Mutations in a minibinder against a GntR family transcriptional regulator

The starting design was a 63-residue minibinder that laid four strands and their adjoining loops against a mostly helical surface of its target, a GntR family transcriptional regulator from Pseudomonadaceae. Every structure here was modeled, and every statement about binding is a prediction from those models rather than a measurement.

Target sequence: MSSMREILELRLGLESQAVALAARRRTEEQLAAMRQALDDYQDALAGARSCVEADRRFHLLIAEATGNPYFGEIMRHPGDAPIPRNRIDSGERNGKELARHGYLANLEHEAILKAIRHQDPDAARAAMWSHLSNSRERFAPDE

Starting design: MSSRLLEIDPERGKVDGYNIRNSFPFRRSAGKSPLIVAHLEHPDRPDLLAVFDPDTNTAVLLE

Structure prediction before any mutation:
């Protein structure tokens, strides 16, 4: 049986692979859709609304841009070892901390999109890996 | 995009000559078997990610 650490490593690798493929394969239309998802994320953040749907849409658009439907099938469902992404989704309300976490995640999303726009798979992989690792640390359940 | 079918060697626990470093079944839509995602390693080649779909009995690279 694989350890939880090994399972999470596999999921991080899978999602980082998806973004690298997306950077090589995305169409201009798909890039525009990703931009729109991040604009929606920023609008929700500014309005103190949930960013869950926009965040999910951004990541699913990346999975779809790989051209390989298995990424979407895996990434659409969180599974046994999800990487936590947003405490707003847990109903927790610490406005100052949540705004800071939302702002940091937004910067990470912009770095990912920039790498995808430039069609730079190595930069995209690194940006996604960093984002998911940071997200896990920021939003991990208490020990 | 093209997906290459992988050759599984069950007696040696290998996929297309690679060793399986780890694997995990990732659940998907109801009514479908989990997809088994595997991290493949080889001493002379870069690591790969692969998926085995039990419903179609196929293994392909995640590329």

The middle of the interface was hydrophobic. Binder Phe24 rested on target Ile7, binder Phe26 and Val37 met target Ile74, and binder Leu35, Val51 and Val60 gathered around target Tyr70. Basic binder residues paired with the target's acids: Arg21 with Glu9, Arg27 with Asp80, and both Arg28 and Lys32 with Glu73. At the binder's C terminus, Leu62 and Glu63 made backbone hydrogen bonds to target Gln17 and Asn68, respectively.

The first variant carried D53W, in the third strand, where the aspartate only grazed target Tyr70. It was predicted to lose a great deal of affinity and was dropped. The model could no longer place the binder with confidence, so there were no new contacts to interpret. A bulky indole may not have fitted at the edge of the cluster around Tyr70.

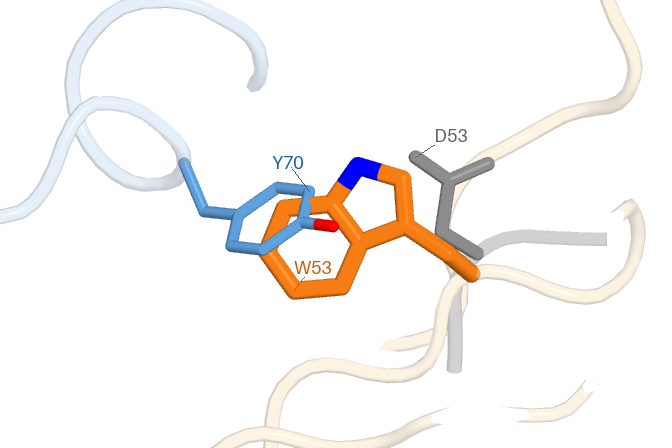
D53W beside target Tyr70, with the variant laid onto the earlier design's pose, the old side chain in gray, the new one in orange and the target in blue. The close-ups each come from a single predicted structure, whose polar contacts are dashed; the description keeps to bonds found in a majority of the models.

F24Y added a hydroxyl to the first-strand ring that lay against target Ile7. When it was introduced, predicted binding improved, and this became the best design so far. Tyr24 kept the Ile7 contact and formed a hydrogen bond to target Asp80. Nearby, binder Phe26 also reached Ile7, while binder Val37 left target Ile74. The hydroxyl probably helped by finding a polar partner without sacrificing the ring's packing.

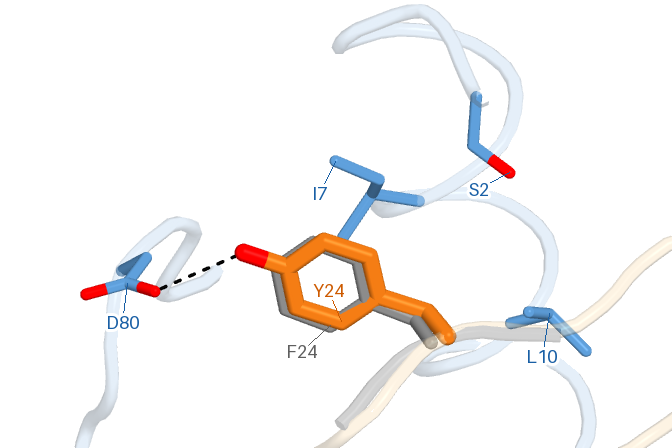
F24Y with target Ser2, Ile7, Leu10 and Asp80.

L49I changed a third-strand leucine that now sat against target Leu14. By the model's reckoning, the variant was a far weaker binder than the best design so far, and no reliable bound arrangement emerged. Isoleucine is as hydrophobic as leucine but branches closer to the backbone, which suggests that shape mattered at this position.

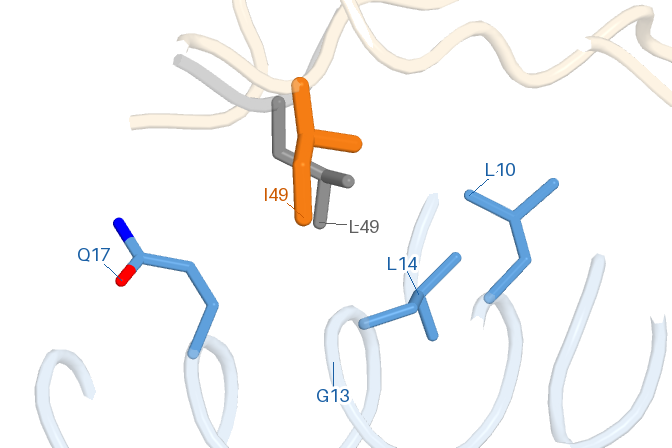
L49I with target Leu10, Gly13, Leu14 and Gln17.

L35F/L49Y/V60A altered three hydrophobic binder residues: Leu35 had touched target Tyr70 and Ile74, Leu49 target Leu14, and Val60 target Tyr70. The variant was expected to lose affinity and was not kept. Phe35 contacted target Tyr70 and Glu73 but not Ile74, Tyr49 spread over target Leu10, Gly13 and Leu14, and Ala60 stayed on Tyr70. The binder's first strand lost contacts with target Ser2, Ile7 and Leu10. The new side-chain sizes may have shifted the sheet, though no single mutation could be blamed.

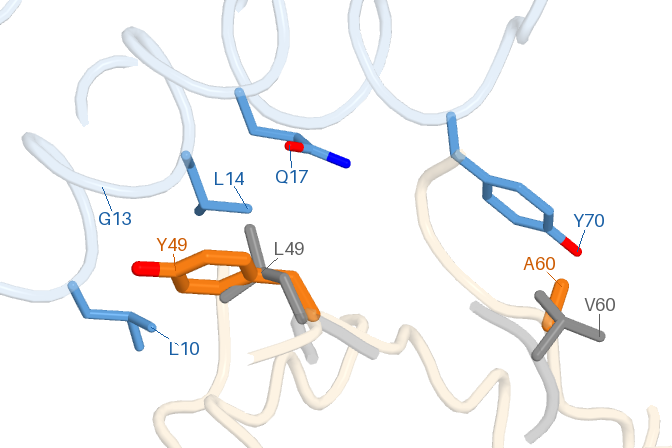
L49Y and V60A with target Leu10, Gly13, Leu14, Gln17 and Tyr70.

F26V shrank a first-strand residue whose ring lay among target Ile7, Leu10, Arg11 and Ile74. With this mutation, modeled binding declined. Val26 reached only target Ile74 and His77, and the bonds from binder Tyr24 to target Asp80 and from binder Lys32 to target Glu73 disappeared. Valine was probably too short to span two target helices as phenylalanine had.

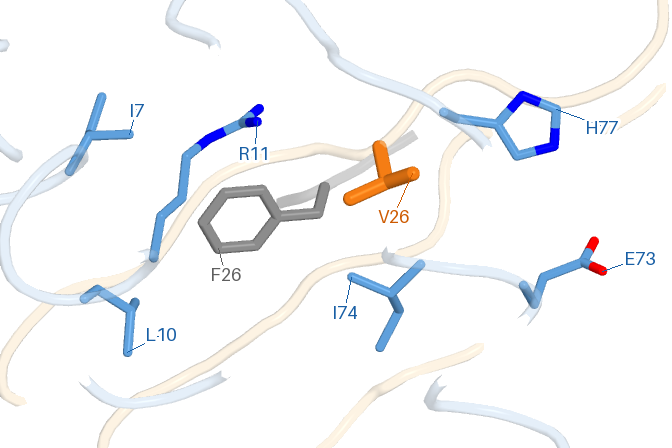
F26V with target Ile7, Leu10, Arg11, Glu73, Ile74 and His77.

R27K/R28K/L62F replaced the loop arginines paired with target Asp80 and Glu73, along with the leucine that leaned on target Phe71 and bonded through its backbone to target Gln17. The model rated this variant a much weaker binder and could not settle on a position for it. Lysine keeps the charge but lacks arginine's broad hydrogen-bonding group, and phenylalanine needs more room than leucine. Either difference could have contributed.

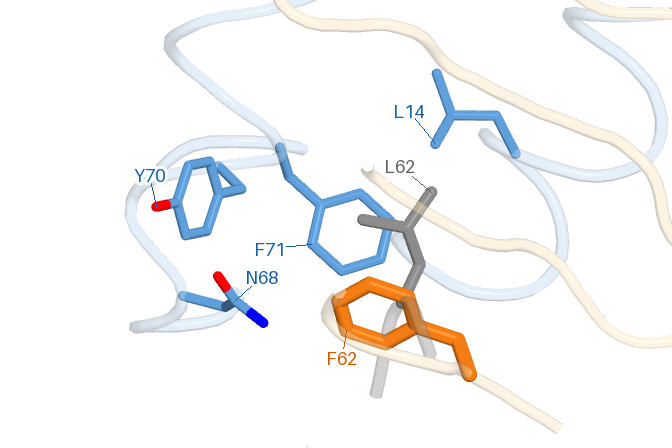
L62F with target Leu14, Asn68, Tyr70 and Phe71.

R27L changed only the arginine that formed the salt bridge with target Asp80. The variant was predicted to lose much of its affinity. Leu27 merely brushed target Glu73, His77 and Asp80. A nonpolar side chain has little to offer such an acidic patch, so the missing charge pair was the likely cause.

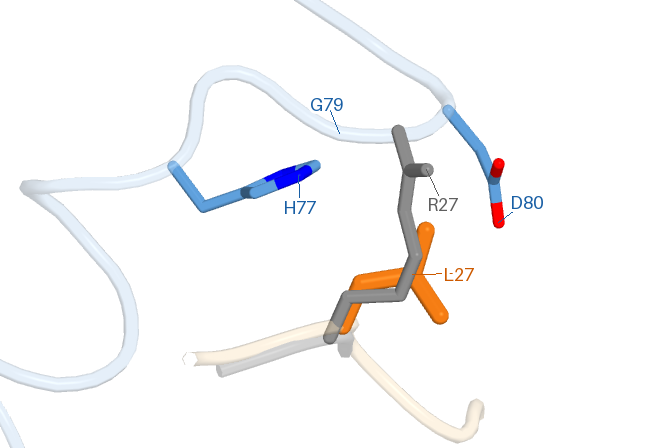
R27L with target His77, Gly79 and Asp80.

S23Y put a large ring on a first-strand residue whose backbone was hydrogen-bonded to target Ser2. When it was introduced, computed binding held about steady, and the serine was retained. Tyr23 made only glancing contact with target Ser2 and Leu10. Side chains alternate faces along a strand, so this one probably pointed away from the main interface.

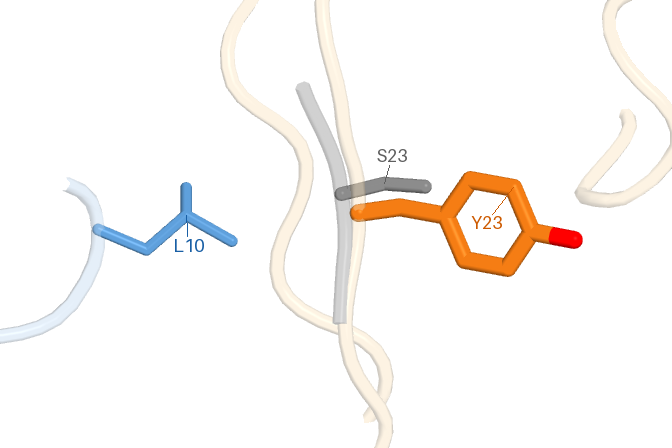
S23Y with target Leu10.

R27H placed a histidine at the loop position where arginine paired with target Asp80. By the model's reckoning, this was a weaker binder than the best design so far. His27 made no salt bridge and hardly reached target Glu73, His77 or Asp80. Histidine is polar, which may explain why it cost less than leucine, but it is shorter than arginine and mostly uncharged at neutral pH.

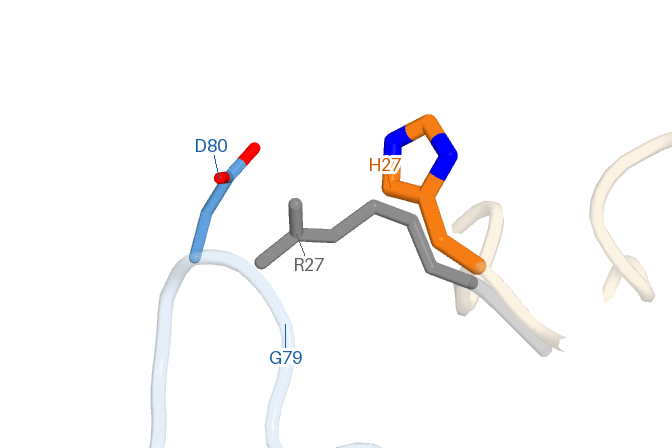
R27H with target Gly79 and Asp80.

A38V enlarged a second-strand alanine that lay just within reach of target Leu10. The variant was expected to keep roughly the same affinity and was not carried forward. Val38 had no consistent contact with the target, so its extra bulk apparently neither filled a gap nor got in the way.

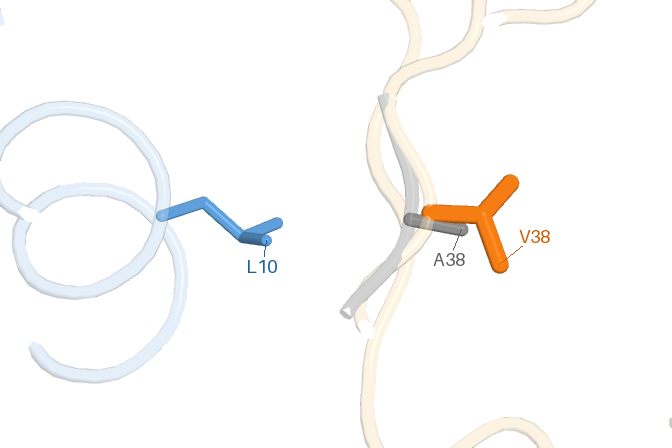
A38V with target Leu10.

L61P changed a fourth-strand leucine that had only marginal contact with target Asn68. With the proline in place, predicted binding improved, and the mutation joined F24Y in the best design so far. Pro61 touched Asn68 just as lightly, so the contacts did not explain the gain. Proline restricts the backbone and may have steadied the neighboring binder residues Leu62 and Glu63, which both bonded to the target.

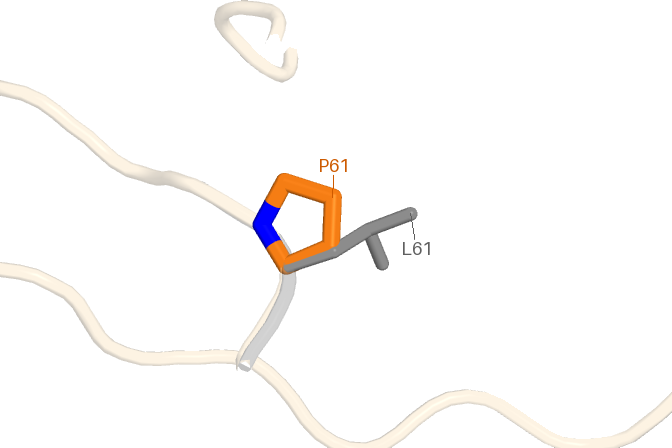
L61P, with no target residue close enough to be drawn.

S23I/S33A/A59F altered the serine with the backbone bond to target Ser2, plus a loop serine and a fourth-strand alanine that had no lasting target contact. The model judged the variant far weaker than the best design so far and found no dependable way to seat it. The earlier contacts offered little explanation. An effect on the binder's own fold was possible, but the three mutations could not be separated.

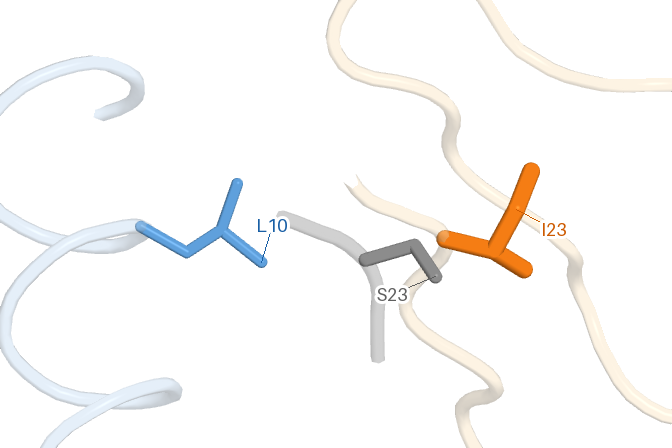
S23I with target Leu10.

N22K/Y24R/S29D placed charges on the first strand and the following loop. Binder Asn22 had been hydrogen-bonded to target Ser2 and the backbone of target Glu6, and binder Tyr24 had engaged target Ile7 and Asp80. Binder Ser29 had no steady partner at this stage. The variant was predicted to gain affinity, and all three mutations were carried forward.

Lys22 lay along target Glu6 and Leu10 and formed a salt bridge with target Glu9. Arg24 gave up the Asp80 bond but stretched across target Ser3, Glu6, Ile7 and Leu10, while Asp29 made a hydrogen bond to target His77. Long basic side chains plausibly suited a helix that mixes acidic and hydrophobic residues, although the gain could be credited only to the set.

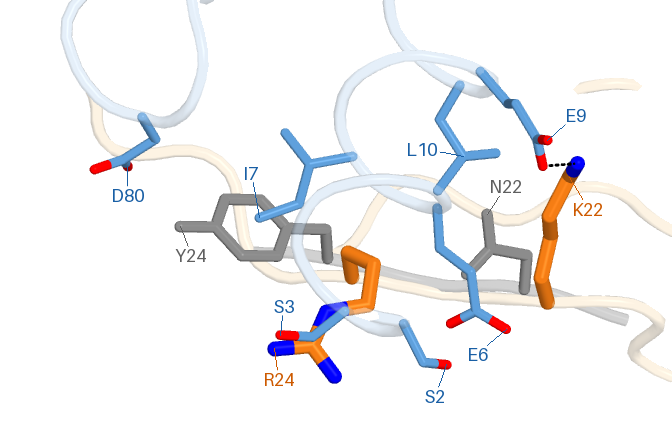
N22K and Y24R with target Ser2, Ser3, Glu6, Ile7, Glu9, Leu10 and Asp80.

R24L/T56E/V60F replaced that new arginine, a loop threonine that skimmed target Tyr70, and the valine packed against the same ring. When these were introduced, modeled binding fell sharply. Leu24 kept only target Ile7 and Leu10, and Glu56 found no stable partner. Phe60 still touched Tyr70, but a hydrogen bond that binder Asp53 had by then formed to that tyrosine was lost. Reduced coverage of the target's first helix and crowding around Tyr70 were both plausible causes.

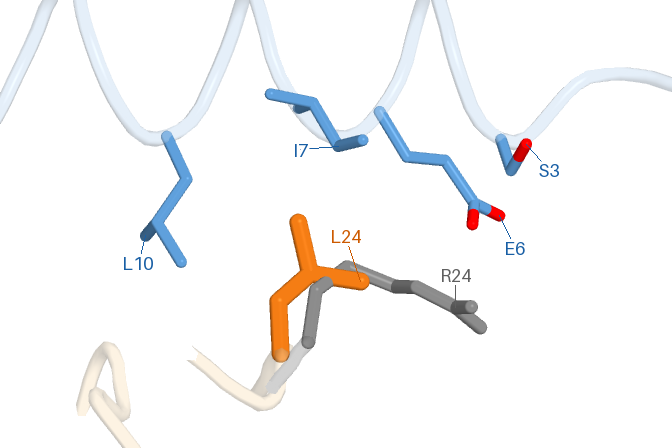
R24L with target Ser3, Glu6, Ile7 and Leu10.

L62V shortened the leucine that rested on target Phe71 and made a backbone hydrogen bond to target Gln17. The variant was predicted to suffer a large loss of affinity. Val62 touched target Leu14, Gln17 and Phe71, but its backbone bond was gone, as was the one from binder Glu63 to target Asn68. The shorter, beta-branched side chain may have pulled the tail out of line for those bonds.

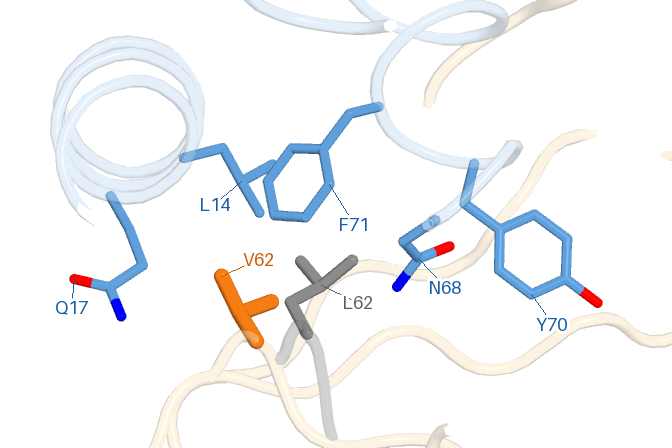
L62V with target Leu14, Gln17, Asn68, Tyr70 and Phe71.

L35N put an amide of similar size in place of the second-strand leucine lying on target Tyr70 and Ile74. By the model's reckoning, the variant was a far weaker binder, and its placement on the target was uncertain. Burying a polar group without hydrogen-bond partners is costly, which probably made asparagine a poor match for this hydrophobic patch.

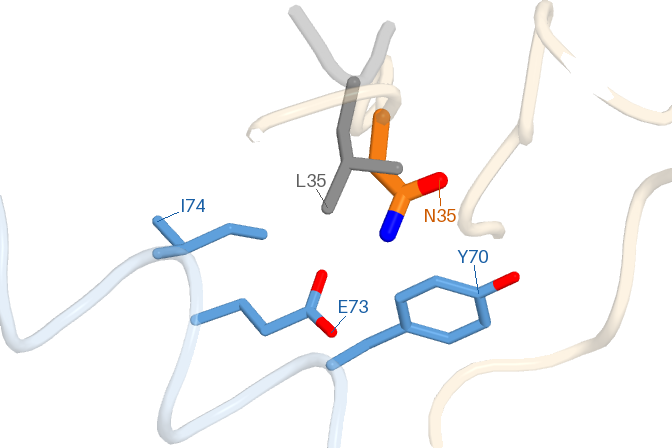
L35N laid onto the earlier design's pose, with target Tyr70, Glu73 and Ile74.

The best design overall was the starting sequence with N22K/F24R/S29D/L61P, position 24 having passed through tyrosine on the way. It was predicted to bind far better than the start, and its interface was modeled with confidence.

Final design: MSSRLLEIDPERGKVDGYNIRKSRPFRRDAGKSPLIVAHLEHPDRPDLLAVFDPDTNTAVPLE

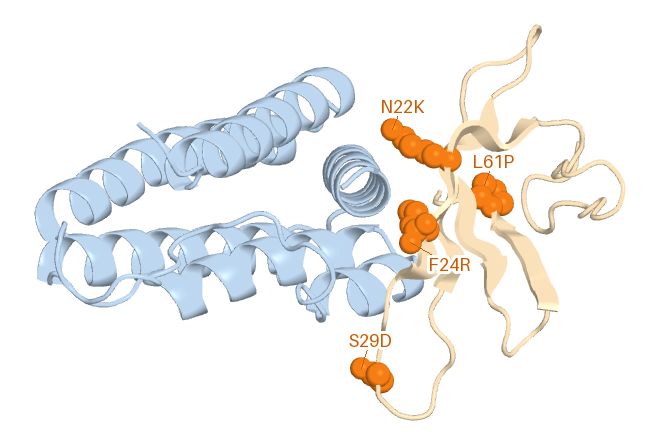
The whole final complex, with the target in pale blue, the binder in pale orange and the side chains that differ from the start as orange spheres.

Against this target, the predictions favored a closely fitted hydrophobic center. On the binder, that meant a large ring at position 26 to span target Ile7, Leu10, Arg11 and Ile74, leucine at 35 for target Tyr70 and Ile74, and leucine at 49 for target Leu14. Binder Val37 covered target Leu10 and Leu14, while binder Val51, Asp53 and Val60 surrounded target Tyr70. The tail did best with Pro61 and Leu62, and with its backbone bonds to target Gln17 and Asn68 intact.

Around that center, the predictions favored long basic side chains facing the target's acids: binder Arg27 for Asp80, binder Arg28 and Lys32 for Glu73, and binder Lys22 and Arg24 along the helix bearing Glu6 and Glu9. That last pair was favored as a set with binder Asp29, which met target His77. Binder positions 23 and 38 each tolerated a larger residue without benefit. The predictions argued against removing the charge at 27, shrinking 26, making 35 polar, placing tryptophan at 53, or exchanging the leucines at 49 and 62 for beta-branched residues, however conservative those swaps looked in the sequence.